The target is a putative surface protein with fasciclin (FAS1) repeats from Jannaschia.

Target sequence: MTLKALGAELCLATPTSAASLAELVRADARLSLLAAALDAAGLTGTIAQEGRFTVYAPTDDAFAALRPGLFEALLAAENRAQLTELLRYHLDDRVLTTRDLPNRVIRVQTLLDKSRICLERRGDGMVVIDANGGMAQVTEADIRADNGVLHVIDRVLVPGGIPVCEDLAD

Starting minibinder: SESSRRNYIEFLKWFIKMFKKQLKKLEEEFQELKKSGGGFSEEAKELKEEIRRIKRQIRELEEELKEAEQQ

The two are predicted to dock like this:
């Protein structure tokens, strides 16, 4: 390497070993609607920061299963509070990988206050169960970022109260 | 599919609930503005317009929910 940085205005870029969750979501063609929603809610900075996060990321197909005009209504500025609540339900301020899951269903918190999801190991993968008993399959798990982990899911998690996890297996 | 239909129904129910919360908040703001003597101000006019918009949105979502539950 023969180039040298001179002051703060001219920097020699070094390769980064990992991208942030914000960068992973933005770069993934399957997650374009989630990326737009995070920007509209002002949550992209939250998952760009140093820290430890888990993102349960619905695909564009998962959002398409909702009526298209309905999701577009959420993106309007006057509905930012509703959008923020929905998106915070897909976030956790800790890292939860498939290896972290015990051989039982567990109830975990989200960034949405007073709400929970259930996580269940399924072989080498996992499912996410929302407050309404809706099961989201994790189609690609444990995508590592420098500030956490991304799990791609096949349906939108719908907020509610605290789910009843014990009835999933028995 | 049945799973997609149920996801859509639960999402509609949640969205209606959230709009009803927003409506209640806006109606409270409007009542506070009337108490302070601002019931004919531009602020009051804007609140009335937003309340009407939210009520229309709720009505439309409730019709969608009714149709989705009938399938």
């Amino acid at each position: 390497m023969t180039l040298k940085a001179l002051g703060a205005e001219l920097c020699l870029a070094t390769p980064t070993s990992a991208a942030s969750l914000a960068e992973l979501v933005r770069a993934d063609a399957r997650l374009s609607l989630l990326a737009a929603a995070l920007d509209a809610a002002g949550l992209t900075g939250t998952i760009a920061q140093e820290g430890r996060f888990t993102v349960y990321a619905p695909t564009d197909d998962a959002f398409a299963a909702l009526r298209p005009g309905l999701f577009e209504a959420l993106l309007a500025a006057e509905n930012r509070a509703q959008l923020t609540e929905l998106l915070r339900y897909h976030l956790d301020d800790r890292v939860l990988t498939t290896r972290d899951l015990p051989n039982r269903v567990i109830r975990v918190q989200t960034l949405l206050d007073k709400s929970r999801i259930c996580l269940e190991r399924r072989g080498d993968g996992m499912v996410v169960i929302d407050a309404n008993g809706g099961m989201a399959q994790v189609t690609e798990a444990d995508i590592r970022a420098d500030n956490g982990v991304l799990h791609v899911i096949d349906r939108v998690l719908v907020p509610g109260g605290i789910p009843v996890c014990e009835d999933l297996a028995d | 599919s049945e799973s997609s239909r149920r996801n859509y129904i639960e999402f509609l129910k949640w969205f209606i609930k959230m709009f009803k919360k927003q409506l209640k908040k806006l109606e409270e703001e409007f009542q506070e503005l009337k108490k302070s003597g601002g019931g004919f101000s531009e602020e009051a006019k804007e609140l009335k317009e937003e309340i009407r918009r939210i009520k229309r949105q709720i009505r439309e979502l409730e019709e969608e929910l009714k149709e989705a539950e009938q399938q």

All structures and binding changes described here are computed predictions, not measurements.

## Mutant 1: p.Trp14Ser and p.Met18Asn

Together, p.Trp14Ser and p.Met18Asn are predicted to impair binding severely. In the binder's first helix, Trp14 lies against target Leu74, Gln82, Glu85, Leu86, Val158 and Pro159, while Met18 meets target Gln82 and Glu85. The mutant cannot be placed reliably, plausibly because small polar side chains cannot cover this largely nonpolar surface. The starting design remains the template, the best design so far, on which each mutant is built.

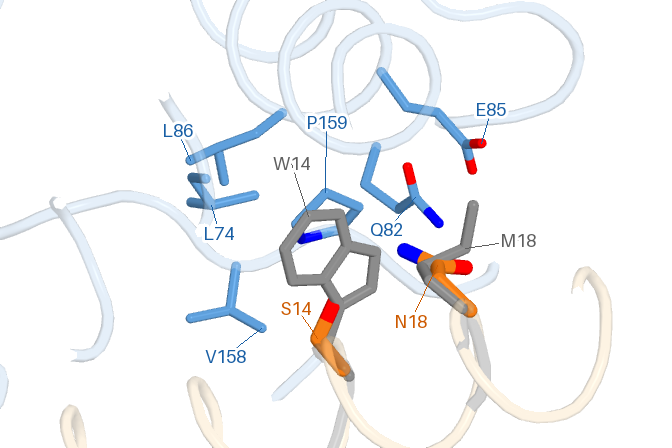
Substitutions p.Trp14Ser and p.Met18Asn overlaid on the template's pose, with old side chains gray, new ones orange, and target Leu74, Gln82, Glu85, Leu86, Val158 and Pro159 blue. Throughout, dashed lines are the polar contacts of just the one model drawn; the text follows the consensus of the predictions, so the two can differ.

## Mutant 2: p.Ser3Ala and p.Phe11Leu

The p.Ser3Ala, p.Phe11Leu mutant underperforms the template in predicted binding. Alanine gives up the serine's hydrogen bond to target Arg155. Leucine keeps the phenylalanine's contacts with target Leu66, Val156 and Val158 but loses Leu70, Leu74 and Leu86, and the binder shifts. Either substitution could be responsible, and neither is kept.

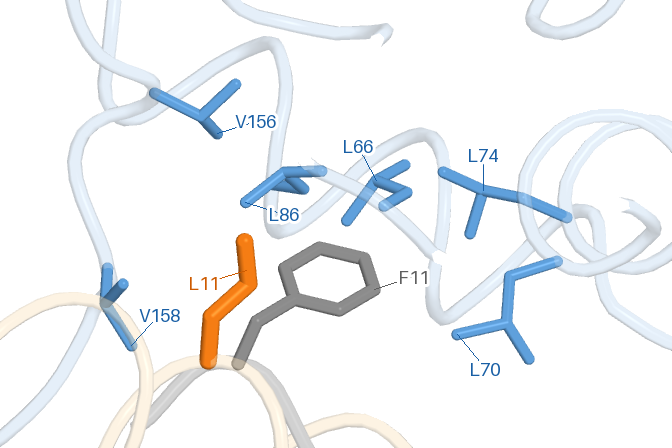
Substitution p.Phe11Leu among target Leu66, Leu70, Leu74, Leu86, Val156 and Val158.

## Mutant 3: p.Glu10Leu

Consider p.Glu10Leu, which hurts modelled binding. Both side chains rest against target Asn132 and Val158, so the contacts do not explain the decline. The template retains Glu10.

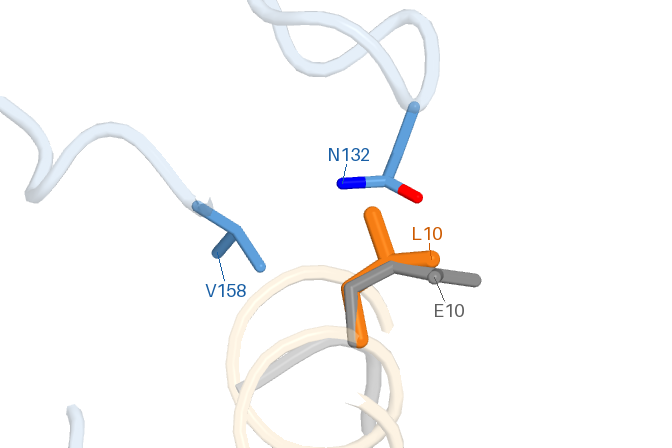
Substitution p.Glu10Leu beside target Asn132 and Val158.

## Mutant 4: p.Ser4Asp and p.Tyr8Leu

The pair p.Ser4Asp and p.Tyr8Leu is expected to improve binding. Aspartate settles against target Ala65, which serine only grazed. Tyrosine spanned target Leu66, Arg67 and Leu70, whereas leucine here engages just Arg67. The gain may come from closer packing near the start of the helix or from shedding a bulky ring. Both substitutions enter the template.

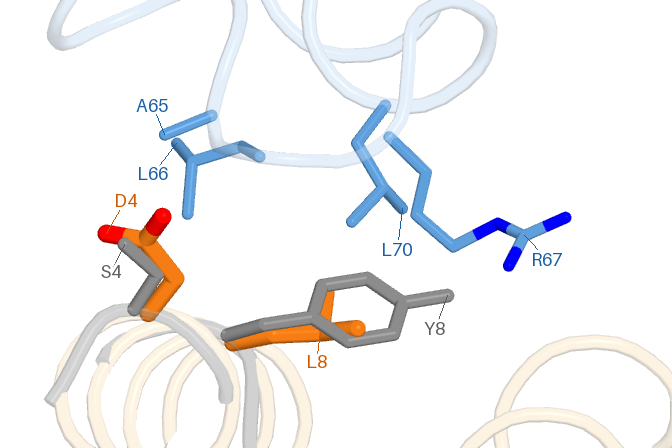
Substitutions p.Tyr8Leu and p.Ser4Asp with target Ala65, Leu66, Arg67 and Leu70.

## Mutant 5: p.Leu12Phe

With p.Leu12Phe, computed binding falls short of the template's. Either side chain touches target Leu70, but binder Glu10 now loses target Val158. The larger ring may disturb the seating of the helix without finding a new partner, and the binder keeps Leu12.

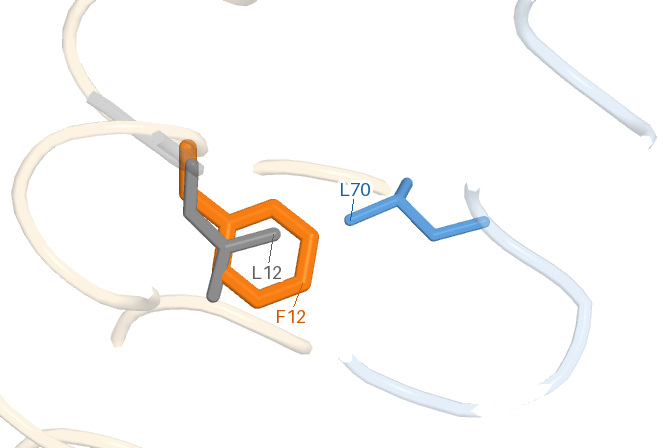
Substitution p.Leu12Phe against target Leu70.

## Mutant 6: p.Phe15Leu

Take p.Phe15Leu, which helps predicted binding. Phenylalanine reached target Leu70, Ala73, Leu74 and Gln82; leucine retains only Leu74 and Gln82. Binder Leu12 also parts from target Leu70, and binder Trp14 from target Leu74. These losses do not account for the gain, although a smaller nonpolar residue may fit more comfortably here. Leu15 joins the template.

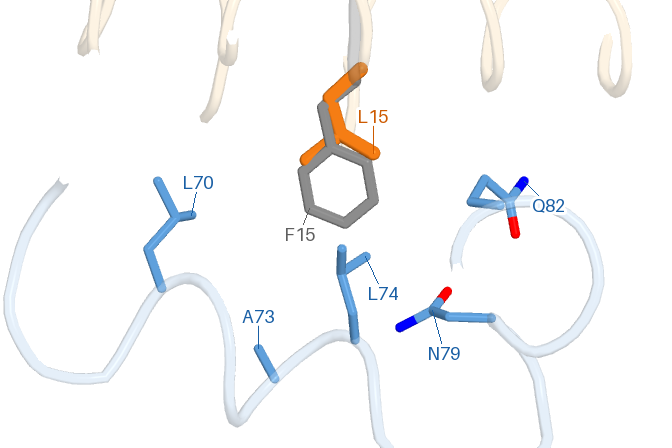
Substitution p.Phe15Leu near target Leu70, Ala73, Leu74, Asn79 and Gln82.

## Mutant 7: p.Phe11Ser and p.Met18Gln

Combining p.Phe11Ser with p.Met18Gln is predicted to weaken binding greatly. Binder Phe11 nestles among target Leu66, Leu70, Leu86, Val156 and Val158, a hydrophobic patch that serine scarcely reaches. Glutamine preserves the methionine's contact with target Gln82 but not Glu85, and the binder moves. Poor coverage of the patch is a likely cause, though the pairing leaves this open. The template stands.

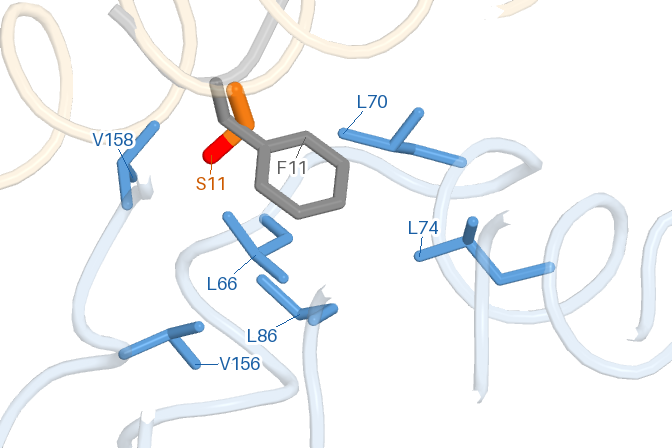
Substitution p.Phe11Ser facing target Leu66, Leu70, Leu74, Leu86, Val156 and Val158.

## Mutant 8: p.Phe11Asn

The p.Phe11Asn mutant falls far below the template in modelled binding and is discarded. No dependable arrangement of the complex emerges, so a polar replacement at this position alone suffices to disrupt the prediction. Burying an amide among the target's leucines and valines would presumably cost hydrogen bonds to water and return little.

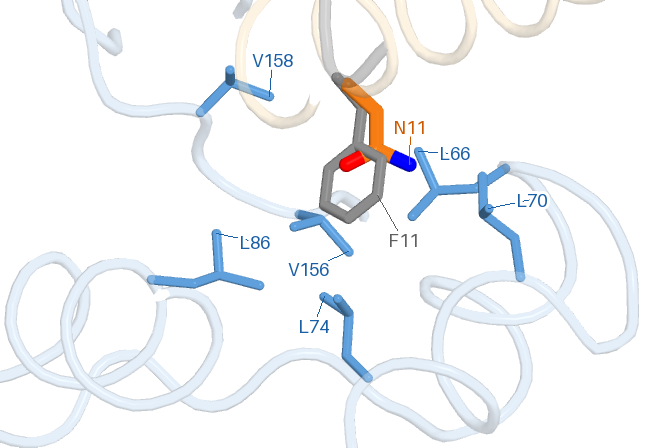
Substitution p.Phe11Asn overlaid on the template's pose, with target Leu66, Leu70, Leu74, Leu86, Val156 and Val158.

## Mutant 9: p.Phe11Leu and p.Glu64Trp

Consider p.Phe11Leu with p.Glu64Trp, a pairing that strengthens computed binding. Leucine loses target Val156 but maintains nonpolar contact with Leu66, Leu70, Leu86 and Val158. On the binder's second helix, tryptophan trades the glutamate's salt bridge with target Arg67 for broader packing across Arg67, Gly69 and Leu70. Binder Leu12 regains target Leu70, while binder Trp14, Leu15 and Met18 ease away from target Gln82.

Since p.Phe11Leu was part of the poorer mutant 2, the tryptophan is a tempting explanation, but the templates differ and neither substitution is tested alone. Both are carried forward.

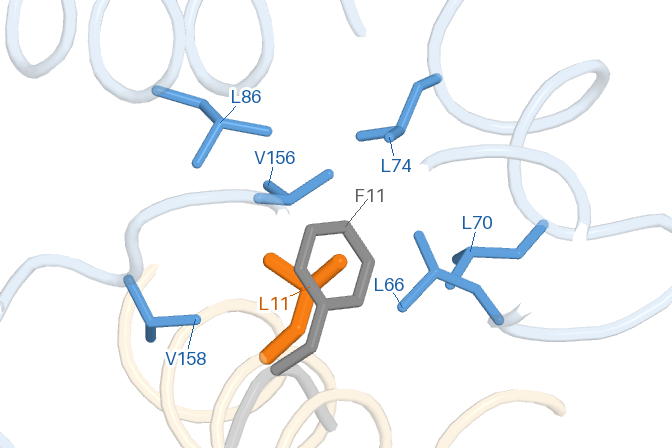
Substitution p.Phe11Leu amid target Leu66, Leu70, Leu74, Leu86, Val156 and Val158.

## Mutant 10: p.Gln22Phe

Substitution p.Gln22Phe is expected to impair binding. Binder Gln22, farther along the first helix, hydrogen-bonds to target Gln82, which phenylalanine merely brushes. The ring apparently offers too little packing to replace that bond, so glutamine stays.

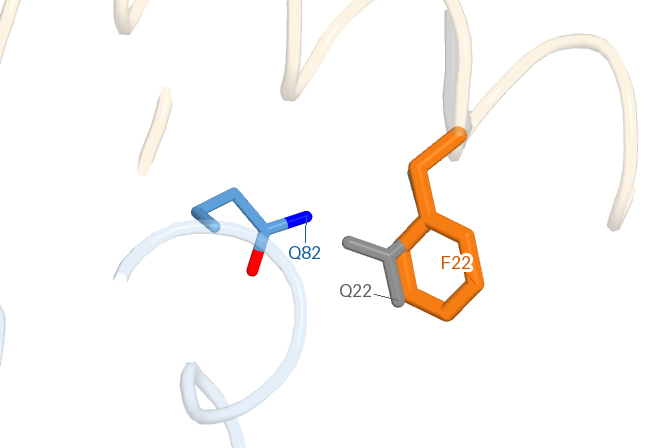
Substitution p.Gln22Phe opposite target Gln82.

## Mutant 11: p.Asp4Glu and p.Leu15Ile

The p.Asp4Glu, p.Leu15Ile mutant trails the template in predicted binding. The two positions keep their respective target partners, Ala65 and Leu74, but binder Asn7 loses target Leu66. A longer acid, or isoleucine's branching close to the backbone, may alter how the helix sits. Neither is adopted.

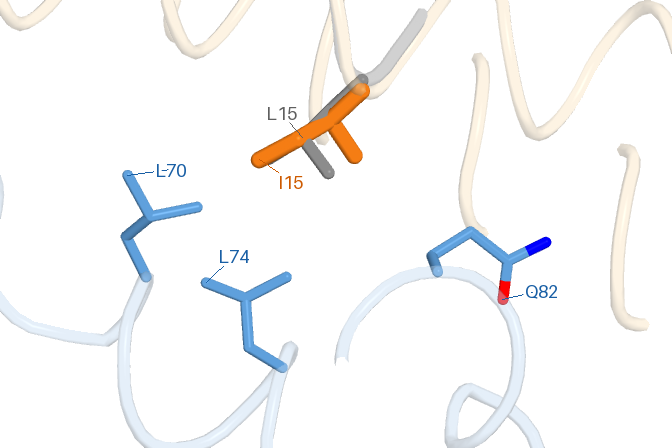
Substitution p.Leu15Ile with target Leu70, Leu74 and Gln82.

## Mutant 12: p.Glu10Tyr and p.Ser41Thr

Take p.Glu10Tyr with p.Ser41Thr, which leaves modelled binding about the same. Tyrosine keeps the glutamate's contact with target Asn132 but not Val158, and binder Asp4, Asn7 and Trp14 lose some packing at no evident net cost. Position 41, in the binder's loop, makes no lasting target contact with either side chain. The template is unchanged.

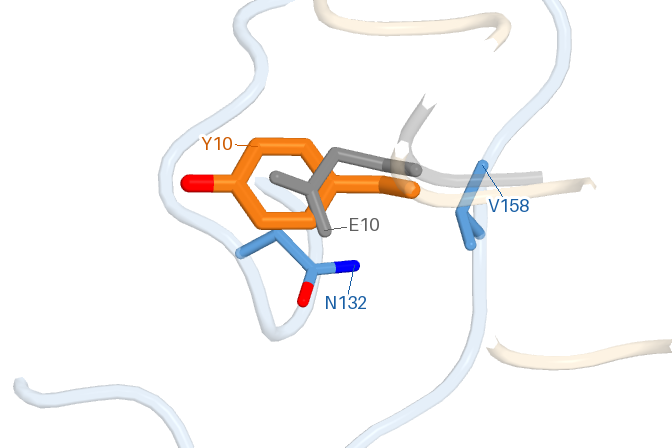
Substitution p.Glu10Tyr near target Asn132 and Val158.

## Mutant 13: p.Glu10Tyr

Alone, p.Glu10Tyr is predicted to make little difference to binding, which suggests that the loop substitution was also neutral. Here tyrosine, like glutamate, meets both target Asn132 and Val158. The same neighboring contacts lapse, while binder Ser3 adds a backbone hydrogen bond to target Arg155. Glu10 remains in the template.

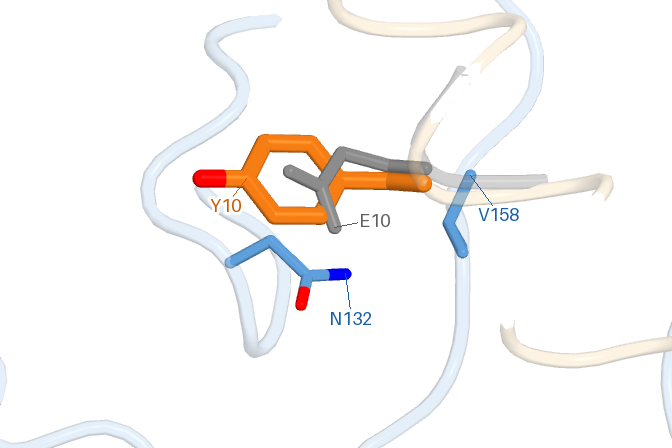
Substitution p.Glu10Tyr alongside target Asn132 and Val158.

## Mutant 14: p.Gln57Leu

The p.Gln57Leu mutant parallels the template in computed binding and is not retained. Glutamine, on the second helix, hydrogen-bonds to target Asn79, which leucine only skims. That bond seems to contribute little, perhaps because water can replace it.

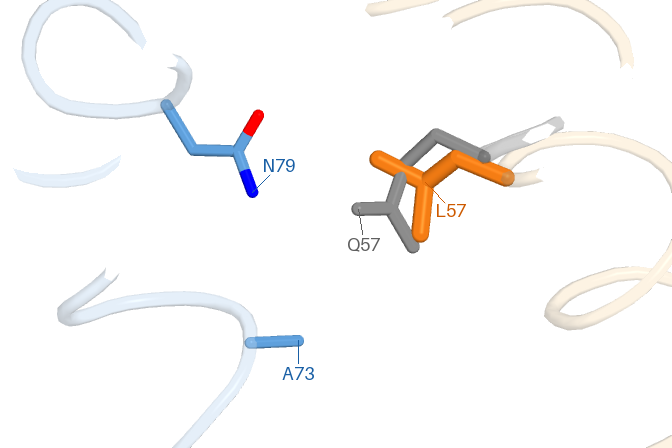
Substitution p.Gln57Leu near target Ala73 and Asn79.

## Mutant 15: p.Ser3Pro and p.Glu67Gln

Consider p.Ser3Pro with p.Glu67Gln, which hardly changes predicted binding. Proline lacks the serine's hydroxyl, yet a backbone hydrogen bond preserves the link to target Arg155. Near the binder's C terminus, glutamine forfeits a salt bridge with target Arg67, possibly one too exposed to matter much. Neither substitution is kept.

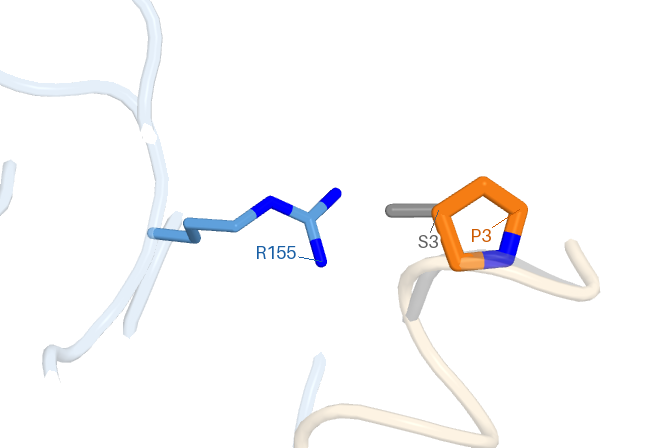
Substitution p.Ser3Pro beside target Arg155.

## Mutant 16: p.Glu10Thr and p.Met18Gln

Together, p.Glu10Thr and p.Met18Gln are expected to leave binding much as it is. Threonine maintains the contacts with target Asn132 and Val158. Binder Met18 by now only grazes target Gln82 and Glu85, as does glutamine, which may explain the tolerance. The template stands.

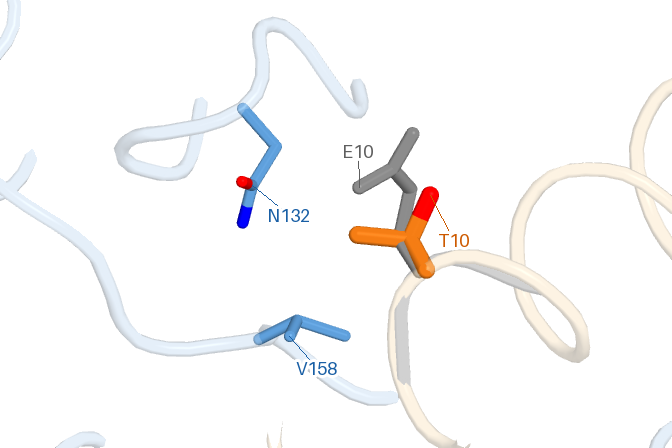
Substitution p.Glu10Thr against target Asn132 and Val158.

## The resulting design

Mutant 9 is the best overall, with predicted binding far better than the starting design's and a confidently modelled interface. It carries p.Ser4Asp, p.Tyr8Leu, p.Phe11Leu, p.Phe15Leu and p.Glu64Trp.

Final sequence: SESDRRNLIELLKWLIKMFKKQLKKLEEEFQELKKSGGGFSEEAKELKEEIRRIKRQIRELEEWLKEAEQQ

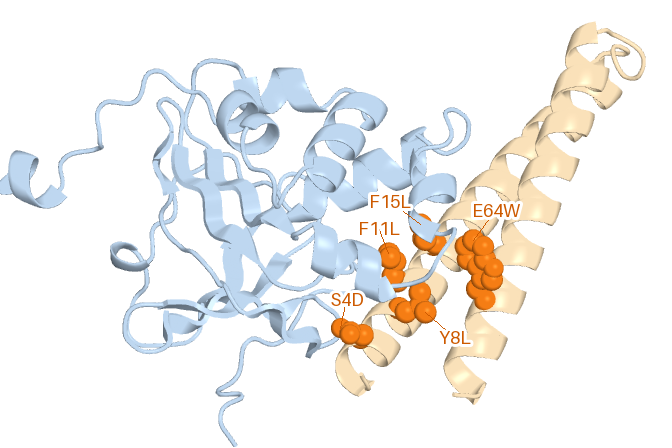
The final complex, with the target pale blue, the binder pale orange and side chains that differ from the start as orange spheres.

The predictions favor a nonpolar face on the binder's first helix, laid over target Leu66, Leu70, Leu74, Leu86 and Val158. Binder position 11 needs a hydrophobic residue such as leucine or phenylalanine, and Trp14 appears worth preserving, although it is only replaced together with Met18. Larger is not always better: leucine is preferred to phenylalanine at binder positions 12 and 15. The binder's Asp4 with Leu8, and Trp64 with Leu11, are favored as pairs.

Around this face, the predictions favor keeping binder Gln22 hydrogen-bonded to target Gln82, whereas the polar contacts of binder positions 57 and 67 seem dispensable. Binder position 10 accepts glutamate, tyrosine or threonine, each bearing a polar group, but fares worse with leucine in the starting design. The changes most to avoid are small polar residues at binder position 11, or at positions 14 and 18 together.